# Minibinder design against an AsnC/Lrp ligand-binding domain protein

The target is a Chloroflexota protein containing the ligand-binding domain of AsnC/Lrp transcription regulators. The sequence used may be just one domain of it.

Target sequence: MVSGDDQSRIRVPTDTGPSGTGRMRRPTREERSVIKAYVLIVTDPGATHRVALALKDINHVTEVHEVMGPYDIVVEVEAEQLTDVPPILADQIRTLEGIQSTTSLVAFPV

Starting minibinder: SNTFIVLIQNPTAAQVRDIMAELDLYGKLEYKNSKKALRQFRRQAKDAKKDALKKAKKGEDVEMVFPINQ

Predicted structure:
Amino acid sequence: MVSGDDQSRIRVPTDTGPSGTGRMRRPTREERSVIKAYVLIVTDPGATHRVALALKDINHVTEVHEVMGPYDIVVEVEAEQLTDVPPILADQIRTLEGIQSTTSLVAFPV
Amino acid sequence: SNTFIVLIQNPTAAQVRDIMAELDLYGKLEYKNSKKALRQFRRQAKDAKKDALKKAKKGEDVEMVFPINQ
Repeated sequence: MVSGDDQSRIRVPTDTGPSGTGRMRRPTREERSVIKAYVLIVTDPGATHRVALALKDINHVTEVHEVMGPYDIVVEVEAEQLTDVPPILADQIRTLEGIQSTTSLVAFPV
Repeated sequence: SNTFIVLIQNPTAAQVRDIMAELDLYGKLEYKNSKKALRQFRRQAKDAKKDALKKAKKGEDVEMVFPINQ
């Protein structure tokens, strides 16, 4: 009475694939977690609110906060993979007038 | 200036190696317009990998900091 896991069949995309055992497709990264990046921004004096408003219109930006401390704005960005982040930073964030520096913190979903 | 920080909680050595490969792809995109910046990033990544593998062996969290000028 030791047959315990013969019911562990999983759905397998098998209809037209190459014949052969062990060639099961894994879920894509889209079905897992997203990568979160937190971008810490220093702005020119007097530019903080204008920059914050512009940041809210950027695709993939999920939160924008004007803050106190050594930074002026904290931005949360969500991406499907790490290589999606550089275009957001280079083409959409850093192109805004009034940004002096950015510091990005990325947590890897391991 | 742009600083990039990577945080990895208690990684295995295999996870460190996979993440470092992904970081190289990141660097090629981030620094595509400056061979100098890409070289600087890869030099720093090489050192960060050695430190990260030592920390993974000890069961420690990993932090990598890349202060790259473009």

The site on the target has a helical part (Leu82, Thr83, Val85, Pro86, Leu89, Ala90, Asp91 and Arg94), a strand from Gln100 to Ala107, and a loop carrying Phe108 and Val110. The binder's first strand pairs with that strand, and its first helix lies against the helical part. The binder has 70 residues, so any higher number belongs to the target.

All structures and binding effects here are computed predictions, not experimental results. Each mutant is built on and compared with the current lead, initially the starting design.

## The helix face and the paired strand

Mutant 1 carries Y26W in the binder's first helix, where Tyr26 rests on target Leu82 and Pro86. With this substitution, the binder is predicted to bind about as strongly as before, and the lead is unchanged. The larger ring also reaches Val85, Leu89 and Val106, but binder Glu22 loses its hydrogen bond to the Leu82 backbone, which may offset the gain.

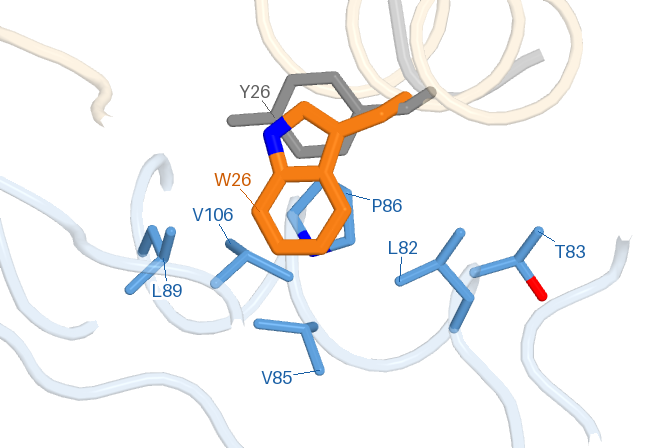
Y26W, with the old side chain gray, the new one orange, and target residues including Leu82, Pro86 and Val106 blue. Each close-up shows one of several predicted models, with close polar atoms joined by dashes; the discussion ignores those that don't recur across predictions.

Mutant 2 has I5K in the binder strand. Ile5 lies against target Leu105 and makes backbone hydrogen bonds with Ser104 and Val106. The takeaway is that predicted binding deteriorates. No reliable bound arrangement emerges; a charged side chain plausibly suits the nonpolar Leu105 poorly.

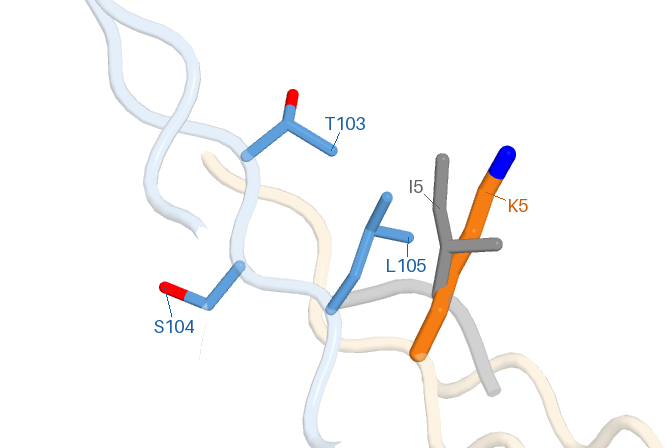
I5K beside target Thr103, Ser104 and Leu105.

Mutant 3 makes F4L, replacing a strand residue that touches target Leu82, Ser104 and Val106. The computed verdict on binding is strongly favorable, and this becomes the current lead. Leu4 touches only Ser104, so added contact does not explain the gain. Perhaps the smaller side chain lets the strand and helix settle more comfortably.

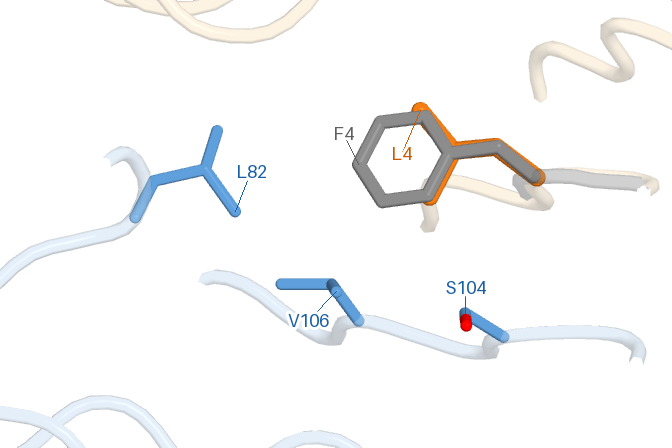
F4L with target Leu82, Ser104 and Val106.

Mutant 4 combines S1Q, I5W and L23Y. Binder Ser1 pairs with the backbone of target Thr102, Ile5 covers Thr103 and Leu105, and helix residue Leu23 meets Leu82. The set greatly weakens predicted affinity. The binder cannot be placed with confidence. Three larger side chains may crowd the interface, but none can be singled out.

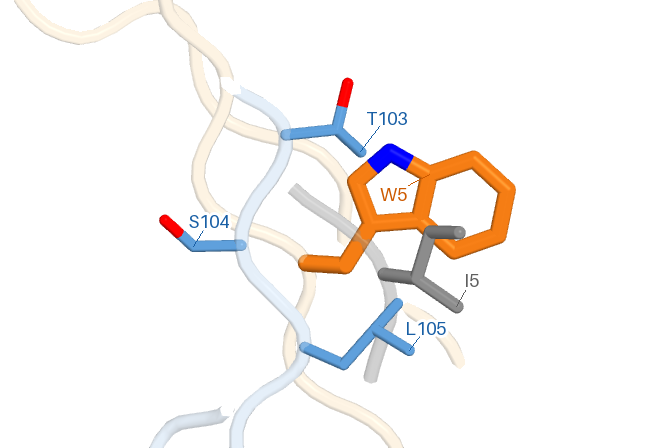
I5W near target Thr103, Ser104 and Leu105.

Mutant 5 brings together I19A, Y26W and D61N. In the binder helix, Ile19 touches target Phe108 and Tyr26 touches Leu82, Val85 and Pro86; loop residue Asp61 has no lasting contact. Bearing these substitutions, the binder is predicted to bind more strongly, and all three carry forward. Trp26 extends to Leu89, Val106 and Phe108, which Ala19 now only grazes, and binder Lys32 gains a salt bridge to Asp91. Since Y26W was neutral earlier, the smaller residues at 4 or 19 may be making room for it.

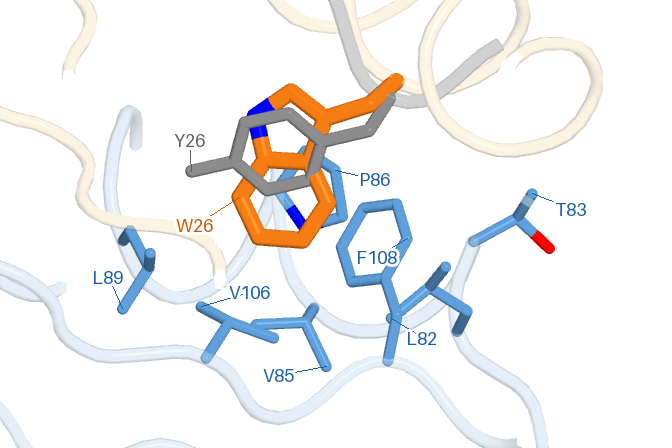
Y26W among target Leu82, Pro86, Leu89, Val106 and Phe108.

Mutant 6 has T12S, A19I and W26Y. Binder loop residue Thr12 makes no regular contact, Ala19 grazes Phe108, and Trp26 spans the target's nonpolar patch from Leu82 across to Phe108. The upshot is that modelled binding deteriorates. Ile19 regains Phe108, but Tyr26 keeps only Leu82, Val85 and Pro86, and the Lys32 salt bridge disappears. Isoleucine apparently cannot make up for the smaller ring.

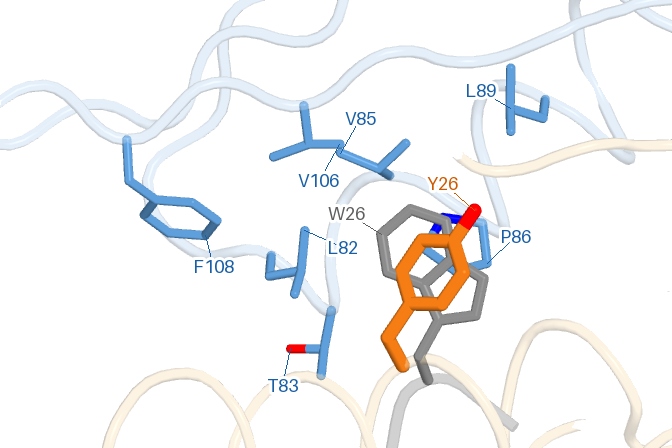
W26Y with target Leu82, Val85, Pro86 and Phe108.

Mutant 7 combines D18E, W26Y and K35P. Trp26 covers the nonpolar patch, while Asp18 and Lys35, in the binder's first and second helices, have no stable target partners. The predicted binding verdict is strongly unfavorable. Tyr26 holds only Leu82 and Pro86, and the Lys32 salt bridge is lost. Proline, which lacks a backbone NH, may also disturb the second helix.

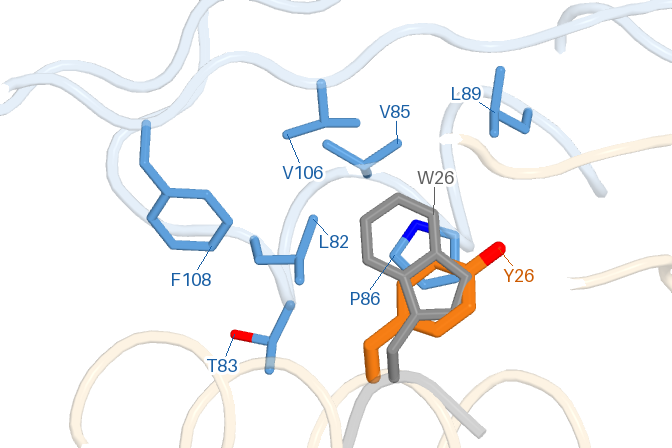
W26Y against target Leu82, Pro86, Leu89 and Val106.

Mutant 8 carries L7K, L23V and L29Q. Binder Leu7 pairs with the backbone of target Val106 and Phe108; in the helix, Leu23 touches Phe108 and Leu29 touches Thr83 and Pro86. Together they sharply weaken expected affinity. Lys7 keeps the pairing and touches Leu105, but Val23 merely brushes Leu82 and Gln29 loses its hold. Removing three leucines probably costs too much nonpolar packing.

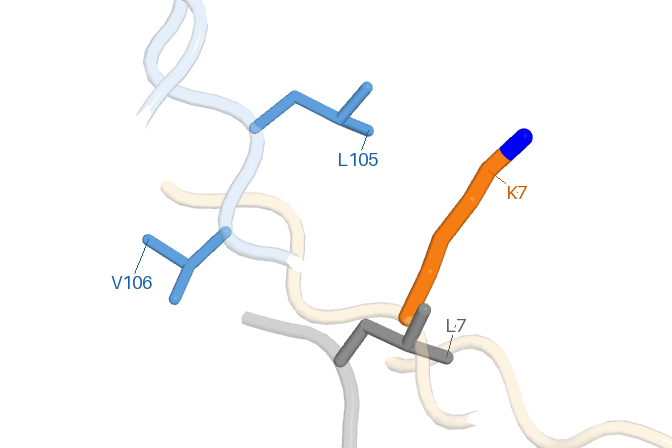
L7K beside target Leu105 and Val106.

Mutant 9 has I5A, W26Y and E60K. Binder Ile5 covers target Thr103 and Leu105, Trp26 fills the nonpolar patch, and loop residue Glu60 has no persistent contact. With these substitutions, the binder is expected to bind less strongly. Ala5 retains only the backbone bonds, and Tyr26 gives up Leu89, Val106 and Phe108. Both losses of packing probably contribute.

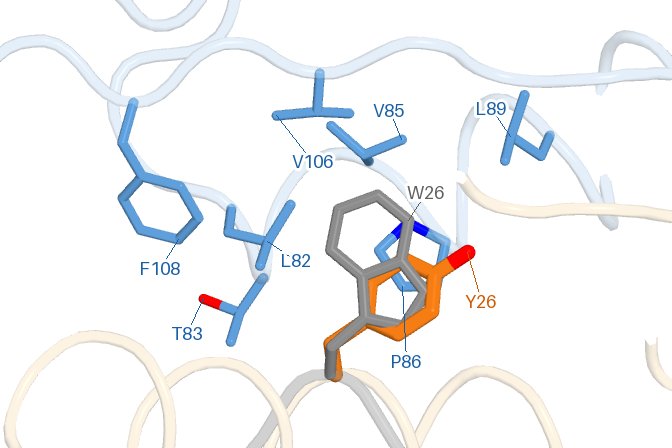
W26Y near target Leu89, Val106 and Phe108.

Mutant 10 combines T3N, L4V and L25S. Binder Thr3 pairs with target Thr102 and Ser104 and touches Thr103, Leu4 meets Ser104, and helix residue Leu25 meets Thr83. The takeaway is that computed binding deteriorates greatly. Asn3 loses the backbone bond to Thr102, while Val4 and Ser25 scarcely reach their partners. Asparagine favors strands less than threonine does, which may loosen the pairing.

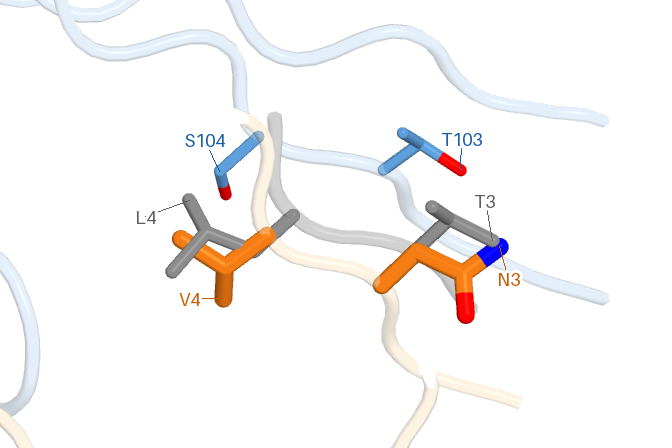
T3N and L4V by target Thr103 and Ser104, with the old binder overlaid on the new pose.

Mutant 11 carries I5Y, E60K and M64L. Binder Ile5 sits on target Thr103 and Leu105; neither Glu60 nor second-strand Met64 consistently touches the target. The modelled binding verdict is favorable, and all three enter the current lead. Tyr5 keeps the same partners and backbone bonds, and binder Leu7 gains Ala107, although a few contacts lapse, including Trp26 with Leu89. A flat ring may cover the target strand better, but its effect is not separated from the other two substitutions.

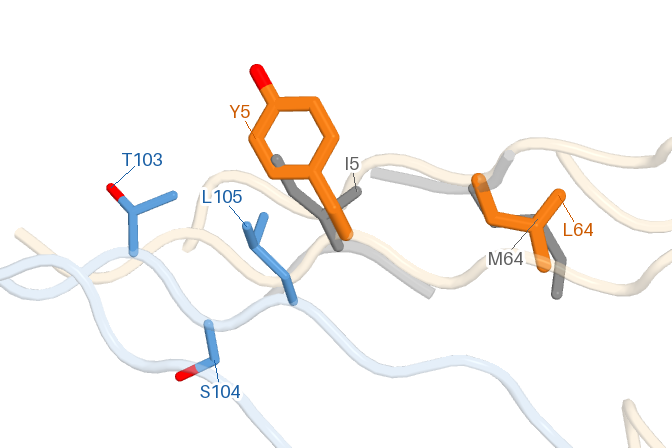
I5Y and M64L, shown with target Thr103, Ser104 and Leu105.

## The acidic residues of the first helix

Mutant 12 makes E30D. Binder Glu30 lies along target Pro86, Leu89 and Arg94 and forms a salt bridge with the arginine. This substitution weakens predicted affinity. Asp30 keeps the salt bridge but packs only against Pro86, and Trp26 trades Phe108 for Leu89. With the charge unchanged, glutamate's extra length appears to matter.

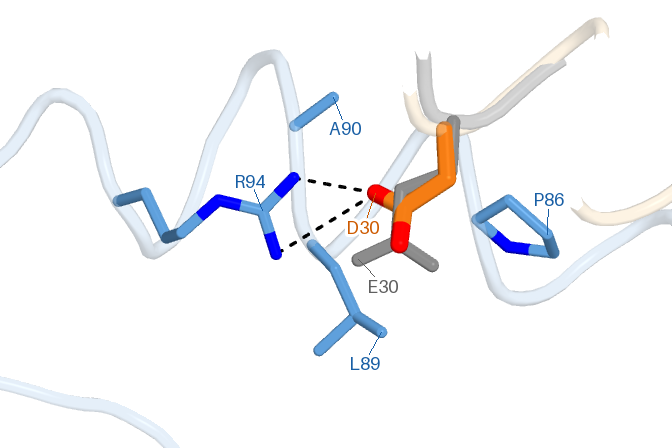
E30D with target Pro86, Leu89, Ala90 and Arg94.

Mutant 13 makes E22D, shortening a binder side chain that touches target Leu82 and Phe108. Bearing it, the binder has about the same predicted binding strength, and the lead keeps Glu22. Asp22 reaches both partners, which suggests that length matters less here.

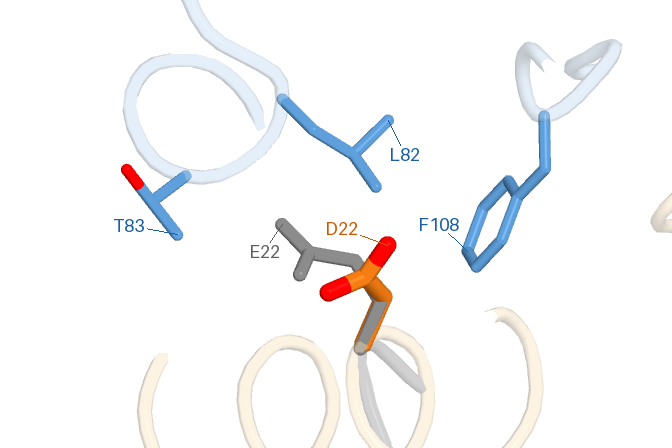
E22D near target Leu82, Thr83 and Phe108.

## The strand's N-terminal end and the nonpolar patch

Mutant 14 combines N2H, Y5K and W26Y. Binder Asn2 touches target Arg94, Tyr5 covers Thr103 and Leu105, and Trp26 occupies the patch. The upshot is a steep decline in predicted binding. His2 adds a hydrogen bond to Thr102 and Lys5 keeps the tyrosine's partners, but Tyr26 loses Val106 and Phe108, and the Lys32 salt bridge breaks. Poorer nonpolar coverage is a likely cause.

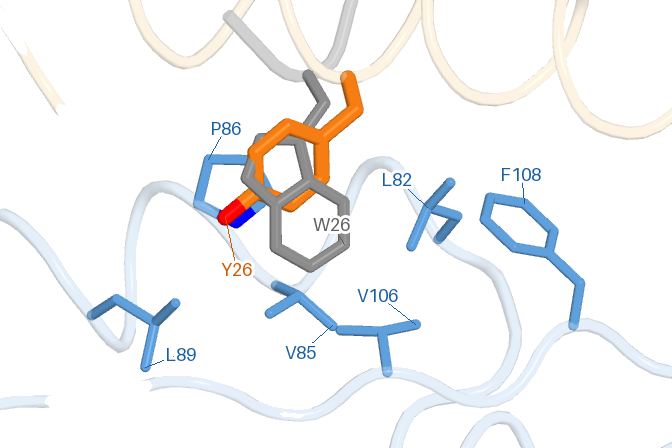
W26Y among target Leu82, Pro86, Val106 and Phe108.

Mutant 15 has S1H, Y5N and Q15V. Binder Ser1 pairs with target Thr102, Tyr5 lies over Thr103 and Leu105, and helix residue Gln15 touches Val110. The computed binding verdict is strongly unfavorable. There is no dependable complex to inspect. A small polar residue at position 5 may undermine the strand, though the other substitutions could share the blame.

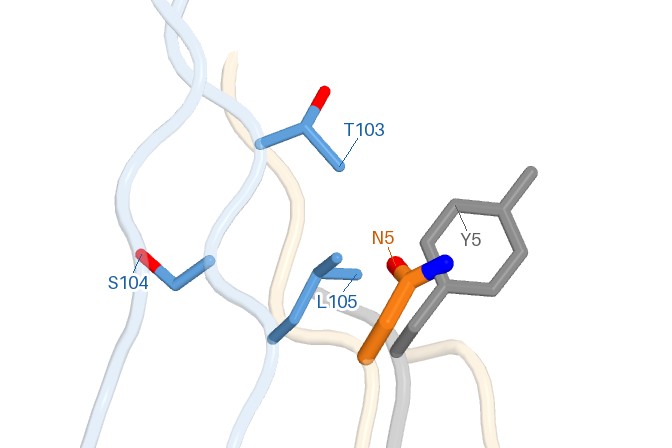
Y5N beside target Thr103, Ser104 and Leu105.

Mutant 16 carries N2Y, Y5R and W26Y, replacing the binder residues that rest on target Arg94, on Thr103 and Leu105, and on the patch, respectively. The combination greatly weakens modelled affinity. Tyr2 still touches Arg94, but Arg5 loses Thr103, Tyr26 loses Val106 and Phe108, and the Lys32 salt bridge goes. A charge beside Leu105 may again compound the lost packing.

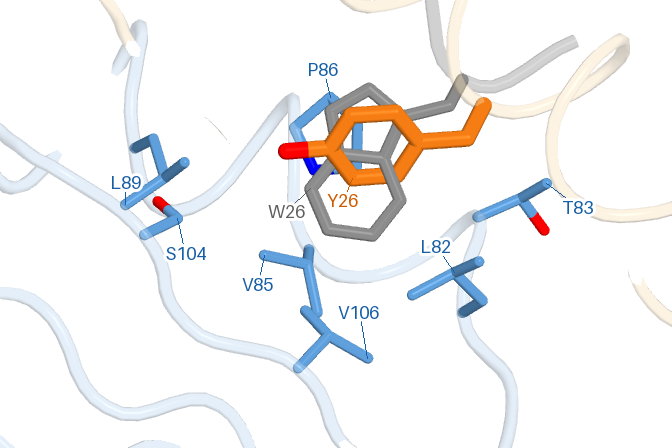
W26Y with target Leu82, Val85, Pro86 and Val106.

Mutant 17 makes W26Y alone, where binder Trp26 touches target Leu82, Val85, Pro86, Val106 and Phe108. With this substitution, the binder is predicted to bind far less strongly. Tyr26 misses Val106 and Phe108, and binder Ser1 and Thr3 lose their backbone bonds to Thr102. This isolates the value of tryptophan in the current lead, probably because its fused rings bridge the target's helix and strand.

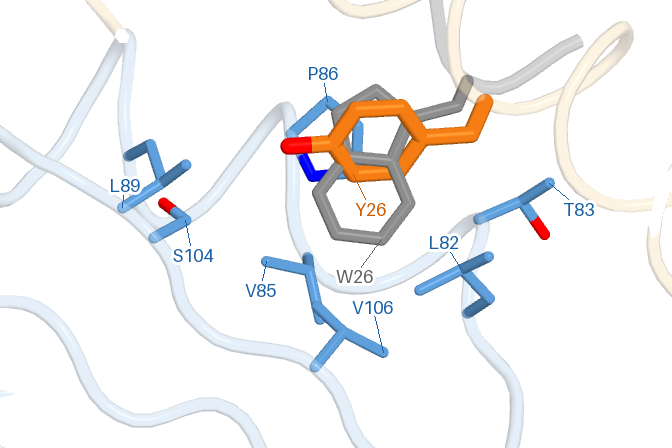
W26Y near target Leu82, Pro86, Ser104 and Val106.

Mutant 18 makes N2F, at the binder strand position that touches target Arg94. The takeaway is that expected binding deteriorates sharply. Phe2 still touches Arg94, while Trp26 loses Phe108 and binder Ile8 and Ala19 pick it up. These shifts do not clearly explain so large a drop, though a bulky nonpolar ring may suit this polar corner poorly.

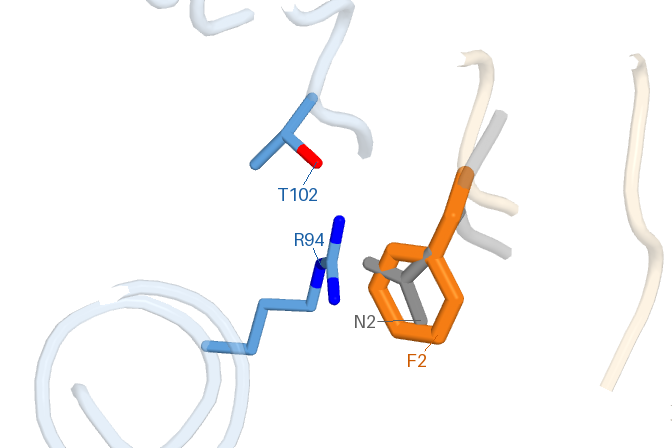
N2F with target Arg94 and Thr102.

Mutant 19 combines N2Y, L7E and W26F. Binder Asn2 meets target Arg94, Leu7 pairs with Val106 and Phe108 and touches Ala107, and Trp26 covers the patch. The predicted binding verdict is strongly unfavorable. No convincing placement is found. An aromatic residue at 2, a charge at 7 and a smaller ring at 26 could each contribute.

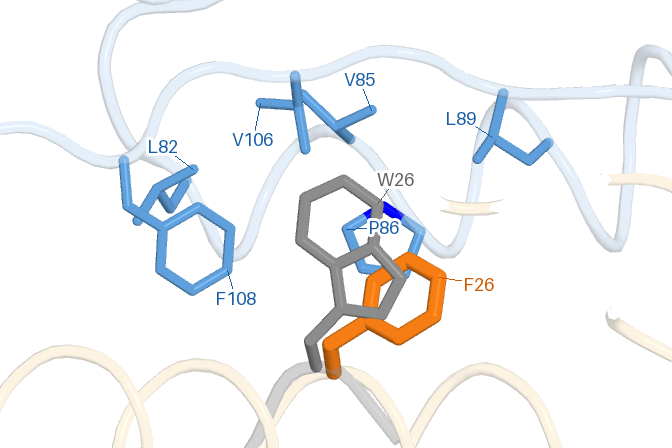
W26F by target Leu82, Pro86, Val106 and Phe108, with the mutant overlaid on the earlier design's pose.

## The whole interface

The best design is mutant 11, which carries F4L, I5Y, I19A, Y26W, E60K, D61N and M64L. It is predicted to bind far better than the starting design, and its interface is modelled with confidence.

Final sequence: SNTLYVLIQNPTAAQVRDAMAELDLWGKLEYKNSKKALRQFRRQAKDAKKDALKKAKKGKNVELVFPINQ

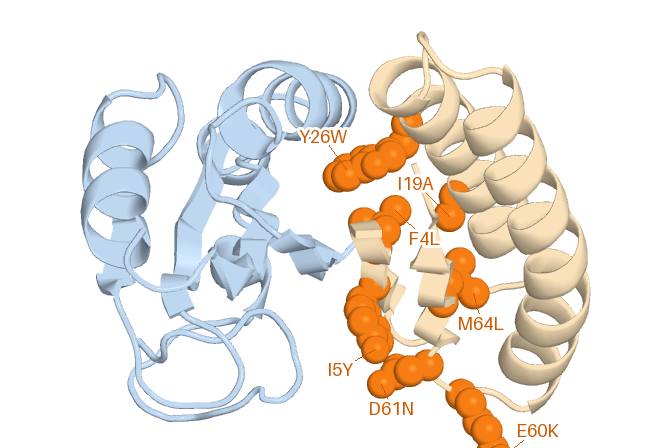
The final complex, with the target pale blue, the binder pale orange, and side chains that differ from the start as orange spheres.

The predictions favor a binder strand whose residues 1, 3, 5 and 7 pair with the backbone of target Thr102, Ser104, Val106 and Phe108. Along it, they prefer asparagine to phenylalanine at 2, and leucine to phenylalanine at 4. Position 5 does well with tyrosine or isoleucine over Thr103 and Leu105. Lysine there is unfavorable, and alanine, asparagine, arginine and tryptophan appear only in combinations that fared worse.

On the binder helix, the predictions favor Trp26 reaching from target Leu82 and Pro86 to Val106 and Phe108, a benefit seen only in designs with smaller residues at 4 and 19. Position 30 wants glutamate's length as it meets Arg94, whereas 22 accepts either acidic residue. A salt bridge from binder Lys32 to Asp91 accompanies the better designs, and the substitutions at 60, 61 and 64 have no demonstrated role. On the weaker evidence of combined substitutions, it also seems best to avoid replacing the leucines at 7, 23, 25 and 29 with smaller or polar residues, or putting proline in the second helix.